Designing a minibinder against a bacterial anti-sigma factor antagonist

The target is a bacterial anti-sigma factor antagonist, and the binder is a 79-residue minibinder.

Target sequence: MEIQQREQEGVLVFELSGKIIGGPDASKINDKLHEFSESGHLHVVADLSKVNWMNSSGLGIIISALTTVRNAGGELKIAAATEKIKNLLTITKLTNVIKLYDTVEEAIADF

Starting binder sequence: SDIEDLLKQLKKAVEKLDEKEVEKVFNEIVENVSGKKSKHLRPFLEIFKELVEKNKDDPETLLIILEALYDYVKSVVNQ

Predicted structure:
Amino acid sequence: MEIQQREQEGVLVFELSGKIIGGPDASKINDKLHEFSESGHLHVVADLSKVNWMNSSGLGIIISALTTVRNAGGELKIAAATEKIKNLLTITKLTNVIKLYDTVEEAIADF
Amino acid sequence: SDIEDLLKQLKKAVEKLDEKEVEKVFNEIVENVSGKKSKHLRPFLEIFKELVEKNKDDPETLLIILEALYDYVKSVVNQ
């Protein structure tokens, strides 16, 4: 999994690429979020437009990122997930806990 | 090791869909790992408990959530 980040309109955008399947990527995401959270209220968008696969371990990474952001007083939103990824998030009811958006711009606008 | 035995207990509880035992063993793991690993594990439990409650009547989906917990815990412990 590849991770790129940028700031857009005061929002941290994580651009994730490839397969979200667990392993050391969980620590990388959490360490980066902790670095940013030290500056106060953290608004984060996870851009899943380039994610083609996610398993149960990948679901755990998303949940962990959400808890890290919320513990820092922030909010995590998901944008641009493919149909397959949206279905996984929907059947597990994670969509009741985290908001999904069709585009990064829509997610940013709703902070 | 104690951690290896706890991971085996966790996997067994997940396979049984025993969410109360999963929470119990998860908390024991948190008490037996380093502070850095504990820092990653503690916040996870709160969202996990919410998802379990929302899915407790759907065993297939509950298993997905419990497997997500197991895989995440194993990955943190084995870092």

The site is mostly helical. It includes the target's hydrophobic L59, I63, L66 and L94, along with polar residues such as S56, S64, T67, N71, T92, K93 and N96. The binder meets it with helices 3 and 4. All structures and binding outcomes here are predictions from modeled complexes, not measurements. Each mutant is made from the best design so far and compared with it.

True or false: relative to the starting design, K54E would favor binding to the target?

Result: False; predicted binding is weaker. On binder helix 3, K54 rests against target K93 and N96. With glutamate there, the binder cannot be placed reliably, so no new contacts are available to explain the loss. K54 stays.

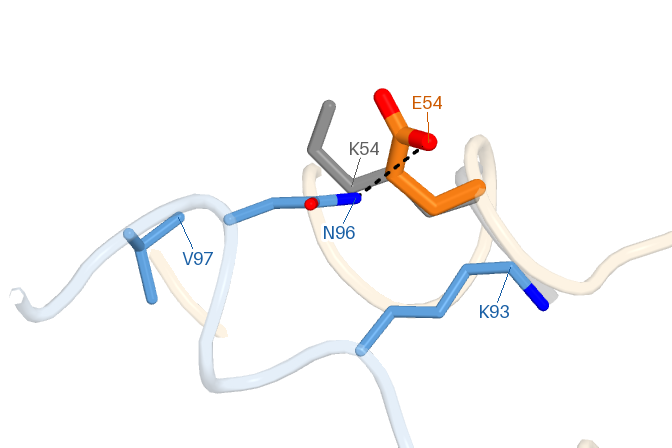
Binder mutation K54E, with the old side chain in gray, the new one in orange, and target K93, N96 and V97 in blue. Dashes in these pictures mark polar contacts in a single prediction; the text counts only contacts that most of the models share.

Suppose I65N were present. Would this design become a poorer binder?

Result: Yes, it is predicted to be poorer. I65, on binder helix 4, packs against target T92, and the mutant has no dependable modeled position. Polar asparagine probably makes a worse partner for the threonine's methyl group. The mutation is dropped.

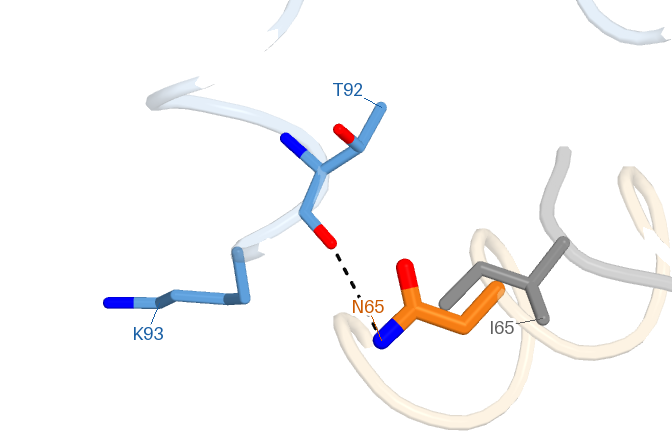
Binder mutation I65N beside target T92 and K93.

Only mutants that improve predicted binding are kept. Does L51F with Y72I qualify?

Result: It doesn't; predicted binding falls sharply. Binder L51, on helix 3, lies against target I63 and L94, while binder Y72, on helix 4, touches and hydrogen-bonds to target S64. The mutant's placement is uncertain. Phenylalanine may crowd the leucine's space, and isoleucine lacks tyrosine's hydroxyl, but the two effects cannot be separated.

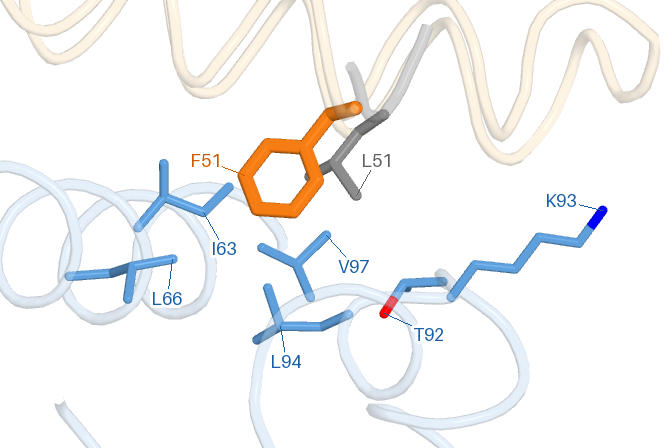
Binder mutation L51F among target I63, L66, L94 and V97.

Should F44M with L51K be considered a downgrade?

Result: Yes, a large predicted downgrade, and both are discarded. On helix 3, binder F44 covers target G60, I63 and S64, sharing I63 with binder L51. No reliable complex emerges for the mutant. Burying a charged lysine against target I63 and L94 is a plausible cost, though losing the aromatic ring may also matter.

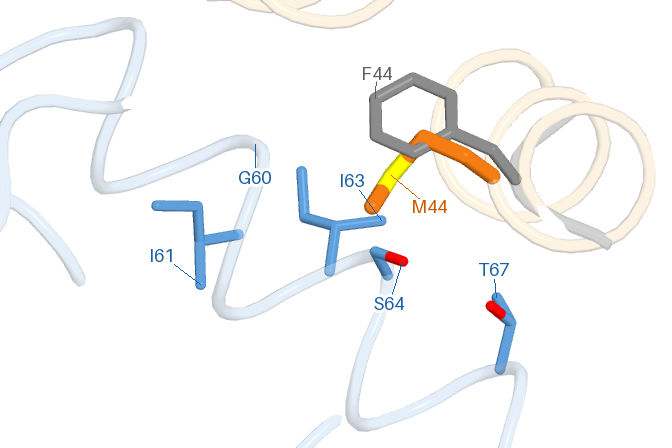
Binder mutation F44M near target G60, I63 and S64, with the mutant overlaid on the earlier design's pose.

Would you expect L51I to help this binder engage the target?

Result: No, it is predicted to hinder engagement, so L51 stays. Leucine sits against target I63 and L94, whereas the isoleucine mutant has no well-defined placement. Since the two side chains match in size and are both hydrophobic, shape or isoleucine's weaker preference for helices may be responsible.

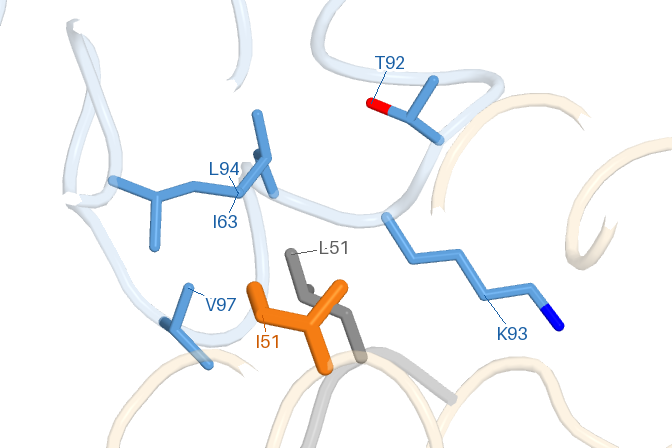
Binder mutation L51I near target I63, L94 and V97.

Which tag fits P43Q: better, worse or tie?

Result: Better, by prediction. P43, on binder helix 3, touches target T67. Glutamine instead reaches target N71, packing against it and forming a hydrogen bond, while binder H40 takes up contact with T67. Two amide side chains are natural partners, and removing proline may also steady the helix. P43Q is carried forward.

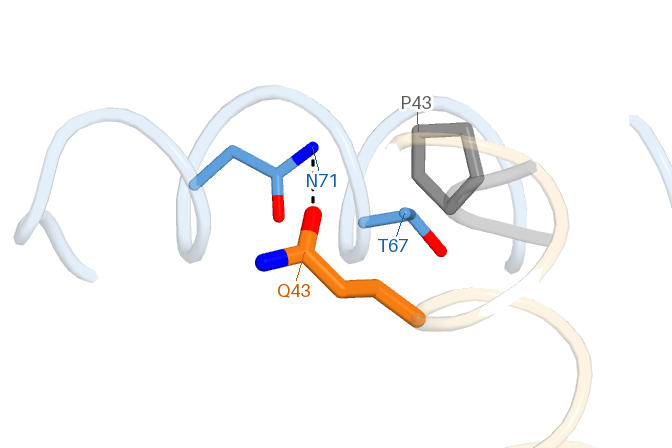
Binder mutation P43Q with target T67 and N71.

True or false: relative to the best design so far, K54N would favor binding?

Result: False; it is expected to disfavor binding. Binder K54 lies along target K93 and N96. Asparagine keeps the K93 contact and adds a backbone hydrogen bond to it, but loses N96, perhaps because it is too short. K54 is retained.

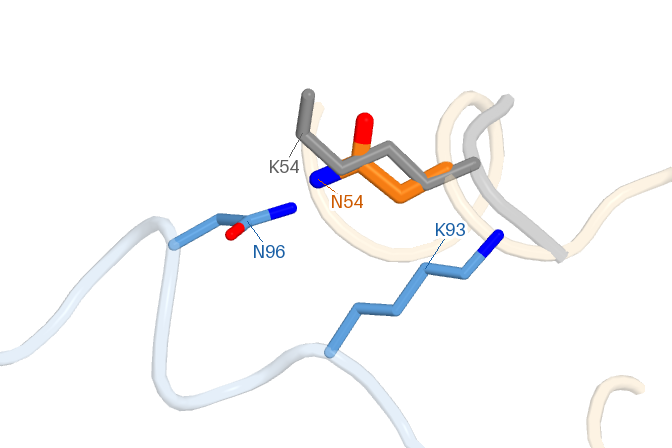
Binder mutation K54N beside target K93 and N96.

Suppose S75F were present. Would the design bind more poorly?

Result: No, it is predicted to bind better. S75, on binder helix 4, has no lasting contact with the target, whereas phenylalanine reaches G23 in a target loop. Glycine leaves its backbone exposed, which probably offers a good surface for a flat ring. S75F is carried forward.

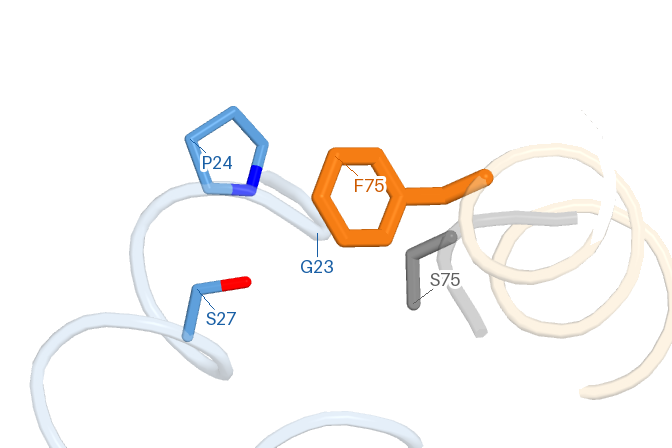
Binder mutation S75F near target G23, P24 and S27.

If only improvements earn a place, does I65N qualify on this updated design?

Result: It doesn't; computed binding drops steeply. Binder I65 packs against target T92, and asparagine trades that for a hydrogen bond to the T92 backbone. Nearby contacts shift too: binder T61 gains a hydrogen bond to the backbone of target I91, but binder L51 leaves target I63 and binder N55 loses its hydrogen bond to target K93. The new polar bonds apparently cannot repay the lost nonpolar packing.

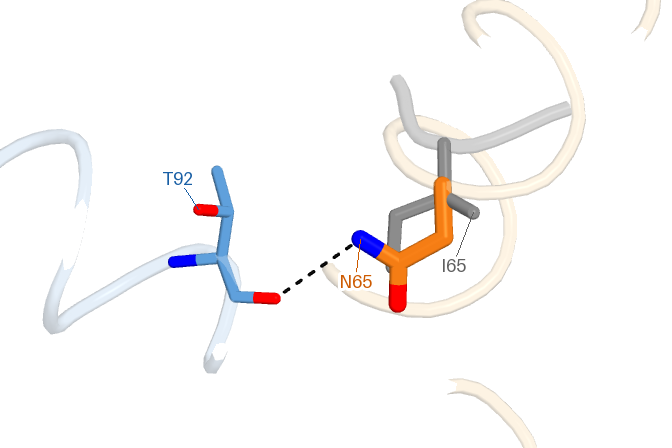
Binder mutation I65N next to target T92.

Is H40V with K54E a downgrade from the best design so far?

Result: Yes, a large one in the prediction, and neither is kept. On helix 3, binder H40 hydrogen-bonds to target S64 and touches S64 and T67, while binder K54 meets target K93 and N96. Valine's side chain cannot make that hydrogen bond, but the mutant's position is too uncertain to show what is lost, and either mutation could contribute.

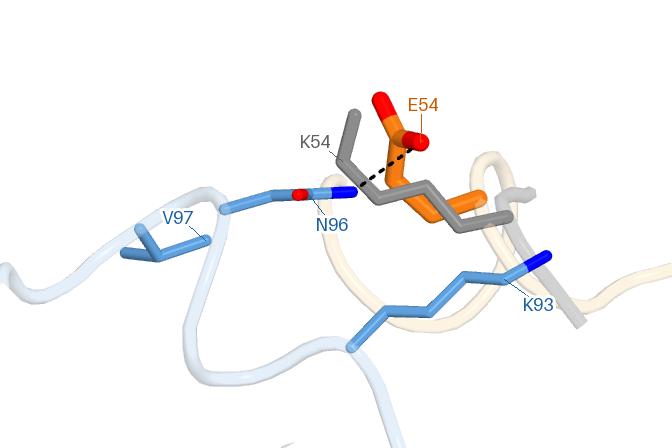
Binder mutation K54E with target K93, N96 and V97.

Would you expect K54Q with I64F to help the binder engage the target?

Result: Yes, the pair is predicted to help. Binder Q54 keeps lysine's contacts with target K93 and N96 and adds a hydrogen bond to N96. On helix 4, binder I64 touches only target S56, whereas F64 spreads across target N55, S56, L59, L88 and T92. Binder A68 also settles against target S56 and L59, although binder N55 loses its hydrogen bond to target K93. The ring seems to fill a partly hydrophobic hollow, but neither mutation can be credited alone. Both are carried forward.

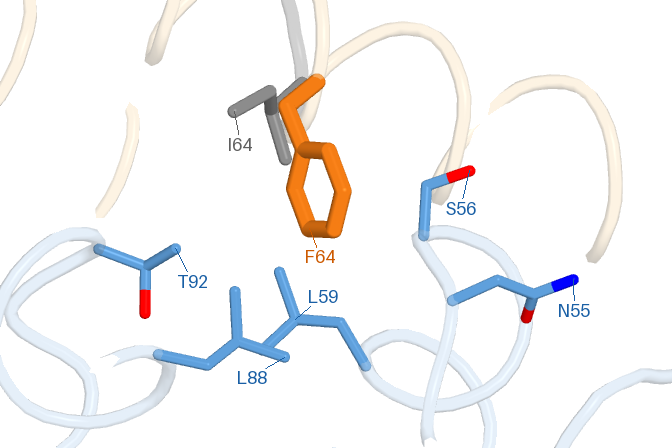
Binder mutation I64F among target N55, S56, L59, L88 and T92.

How would you tag F48G: better, worse or tie?

Result: Better, by a large predicted margin. F48, on binder helix 3, touches target I63, while glycine makes no consistent target contact. Binder N55 regains its hydrogen bond to target K93, and binder F75 moves from target P24 to A26. Binder Y72 and Q79 lose hydrogen bonds to target S64 and S27, respectively. These contacts do not readily explain so large a gain; removing the ring may let the helices seat differently. F48G is carried forward.

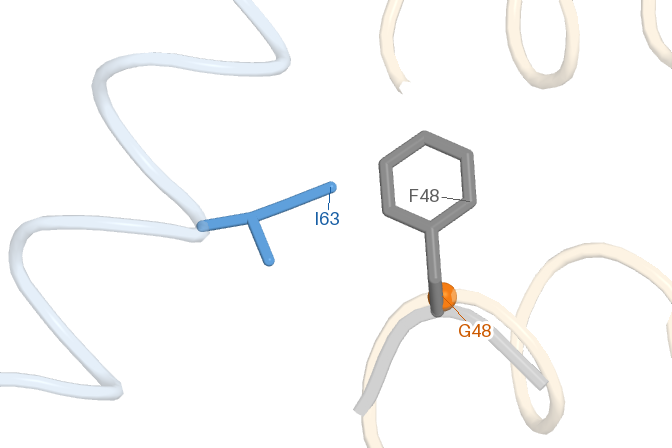
Binder mutation F48G beside target I63.

True or false: F75Y would favor binding over the best design so far?

Result: False; predicted binding is about the same. Binder F75 rests on target A26. Tyrosine keeps that contact, touches target G23 and hydrogen-bonds to target S27. The new bond may only offset the cost of taking the hydroxyl out of water. F75 stays.

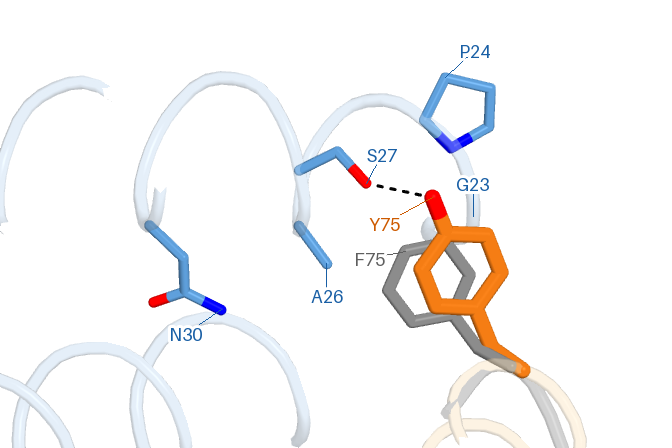
Binder mutation F75Y near target G23, A26 and S27.

Suppose T61V and Y72Q were both present. Would the binder be poorer for it?

Result: No, it is predicted to be about as good as before, and the pair is not adopted. On helix 4, binder V61 packs against target I91 and T92 just as the similarly shaped threonine does. Binder Q72 keeps tyrosine's contact with target S64 and adds target G60 and I61. Elsewhere, binder H40 gains a hydrogen bond to target S64, while binder F44 and I47 lose target G60 and T67, respectively. The gains and losses may cancel.

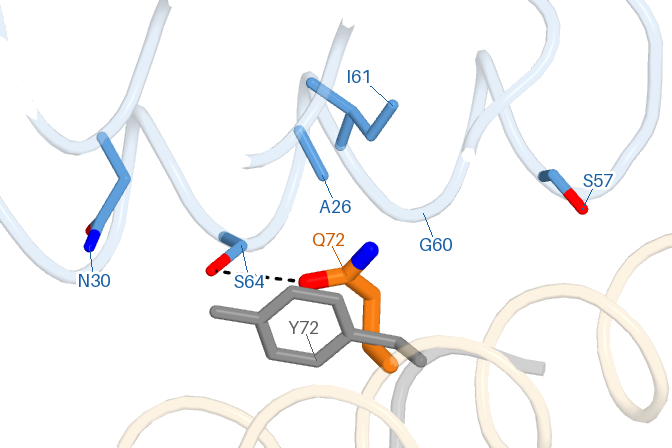
Binder mutation Y72Q with target G60, I61 and S64.

With room only for gains in predicted binding, does Q43M with L51E qualify?

Result: It doesn't; predicted binding is far weaker. Binder Q43 hydrogen-bonds to target N71, and binder L51 lies against target I63 and L94. The mutant yields no trustworthy arrangement. Methionine gives up the amide, and glutamate would bring a charge to a hydrophobic patch. The latter fits the other losses at binder position 51, though it is not isolated here.

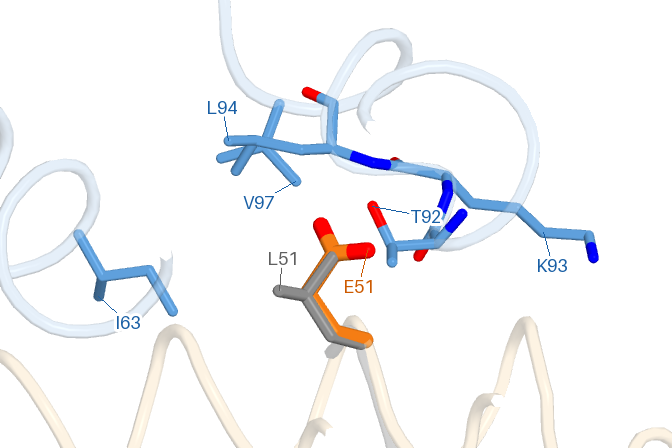
Binder mutation L51E near target I63, K93 and L94, with the mutant overlaid on the earlier design's pose.

Should Q43E with F64W count as a downgrade?

Result: Yes, a predicted downgrade, so Q43 and F64 remain. Binder E43 still hydrogen-bonds to target N71 but no longer packs against it. Binder W64 keeps target N55, S56, L59 and L88 but loses T92. Binder A68 and F75 also lose target S56 and A26, respectively. Tryptophan may be too bulky here, though the new charge could share the blame.

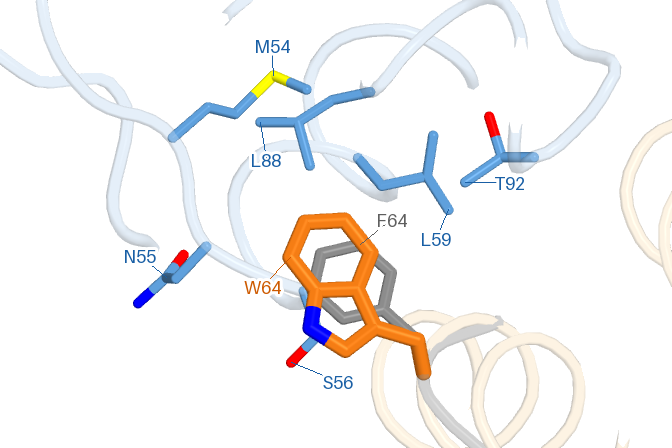
Binder mutation F64W among target N55, S56, L59, L88 and T92.

Would you expect H40V on its own to help engagement?

Result: No, it is expected to hinder engagement. Binder H40 leans on target T67, while valine makes no stable contact. Binder Q43 picks up T67, and binder I47 shifts from T67 to target V97. Valine is probably too short to stand in for histidine, and H40 stays.

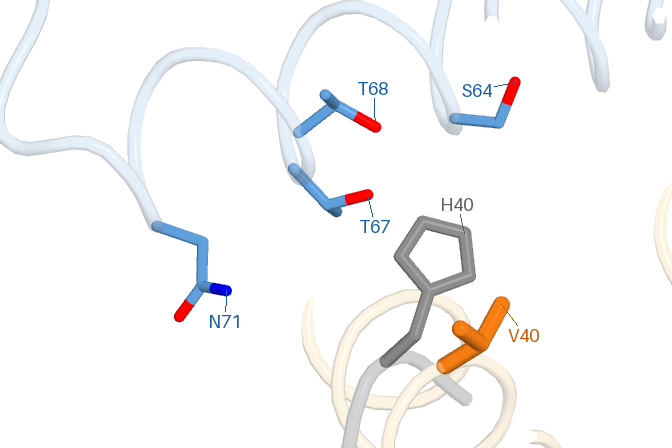
Binder mutation H40V near target S64, T67, T68 and N71.

Better, worse or tie: which describes Q54E?

Result: A predicted tie, so Q54 stays. Binder E54 keeps glutamine's contact with target K93 and its hydrogen bond to target N96, losing only the packing against N96. Glutamate fares worse than lysine in the starting design yet matches glutamine here, which suggests that its effect depends on what it replaces and on the surrounding interface.

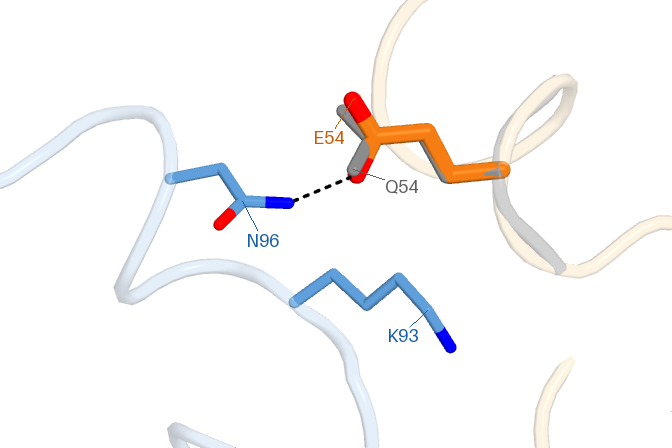
Binder mutation Q54E beside target K93 and N96.

True or false: E67P would favor binding to the target?

Result: False; it is predicted to disfavor binding strongly, and it is dropped. On binder helix 4, both glutamate and proline only graze target S56. The backbones of binder F64 and A68 gain hydrogen bonds to S56, but binder L51 and F75 lose target I63 and A26, respectively. Proline cannot donate a helical backbone hydrogen bond, so it probably distorts the helix and disturbs packing farther away.

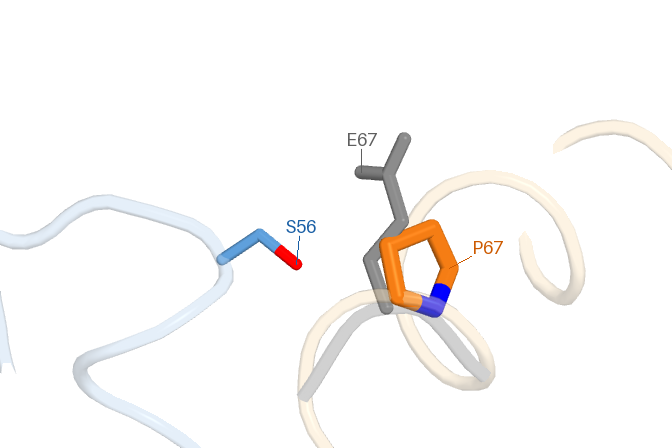
Binder mutation E67P next to target S56.

The best design overall carries P43Q, F48G, K54Q, I64F and S75F. It is predicted to bind far better than the starting design, and its interface is modeled with confidence.

Final binder sequence: SDIEDLLKQLKKAVEKLDEKEVEKVFNEIVENVSGKKSKHLRQFLEIGKELVEQNKDDPETLLFILEALYDYVKFVVNQ

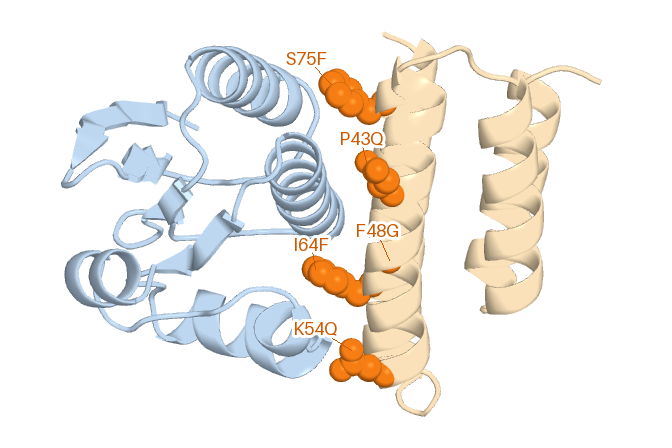
The final complex, with the target in pale blue, the binder in pale orange, and side chains that differ from the start as orange spheres.

For this target, the predictions favor a hydrophobic center, with binder F44, I47 and L51 gathered around target I63. Leucine is preferred at position 51, where even isoleucine falls short. On helix 4, they favor nonpolar I65 near target T92 and an aromatic ring, phenylalanine or tyrosine, at position 75 near target G23 and A26. Binder F64 covers target L59, L88 and T92, although its gain is seen only together with K54Q. At binder position 48, glycine is strongly favored over phenylalanine.

Around that center, the predictions favor polar side chains with enough reach: binder H40 for target T67, binder Q43 for target N71, and binder Q54 or, in the final design, E54 for target K93 and N96. Binder positions 61 and 72 accept valine and glutamine as a pair. The binder changes they weigh against are valine at 40, asparagine at 54 or 65 and proline at 67, and, on evidence from double mutants only, a charge or a ring at 51 and tryptophan at 64. An added hydrogen bond does not by itself improve predicted binding, especially when it comes at the expense of packing.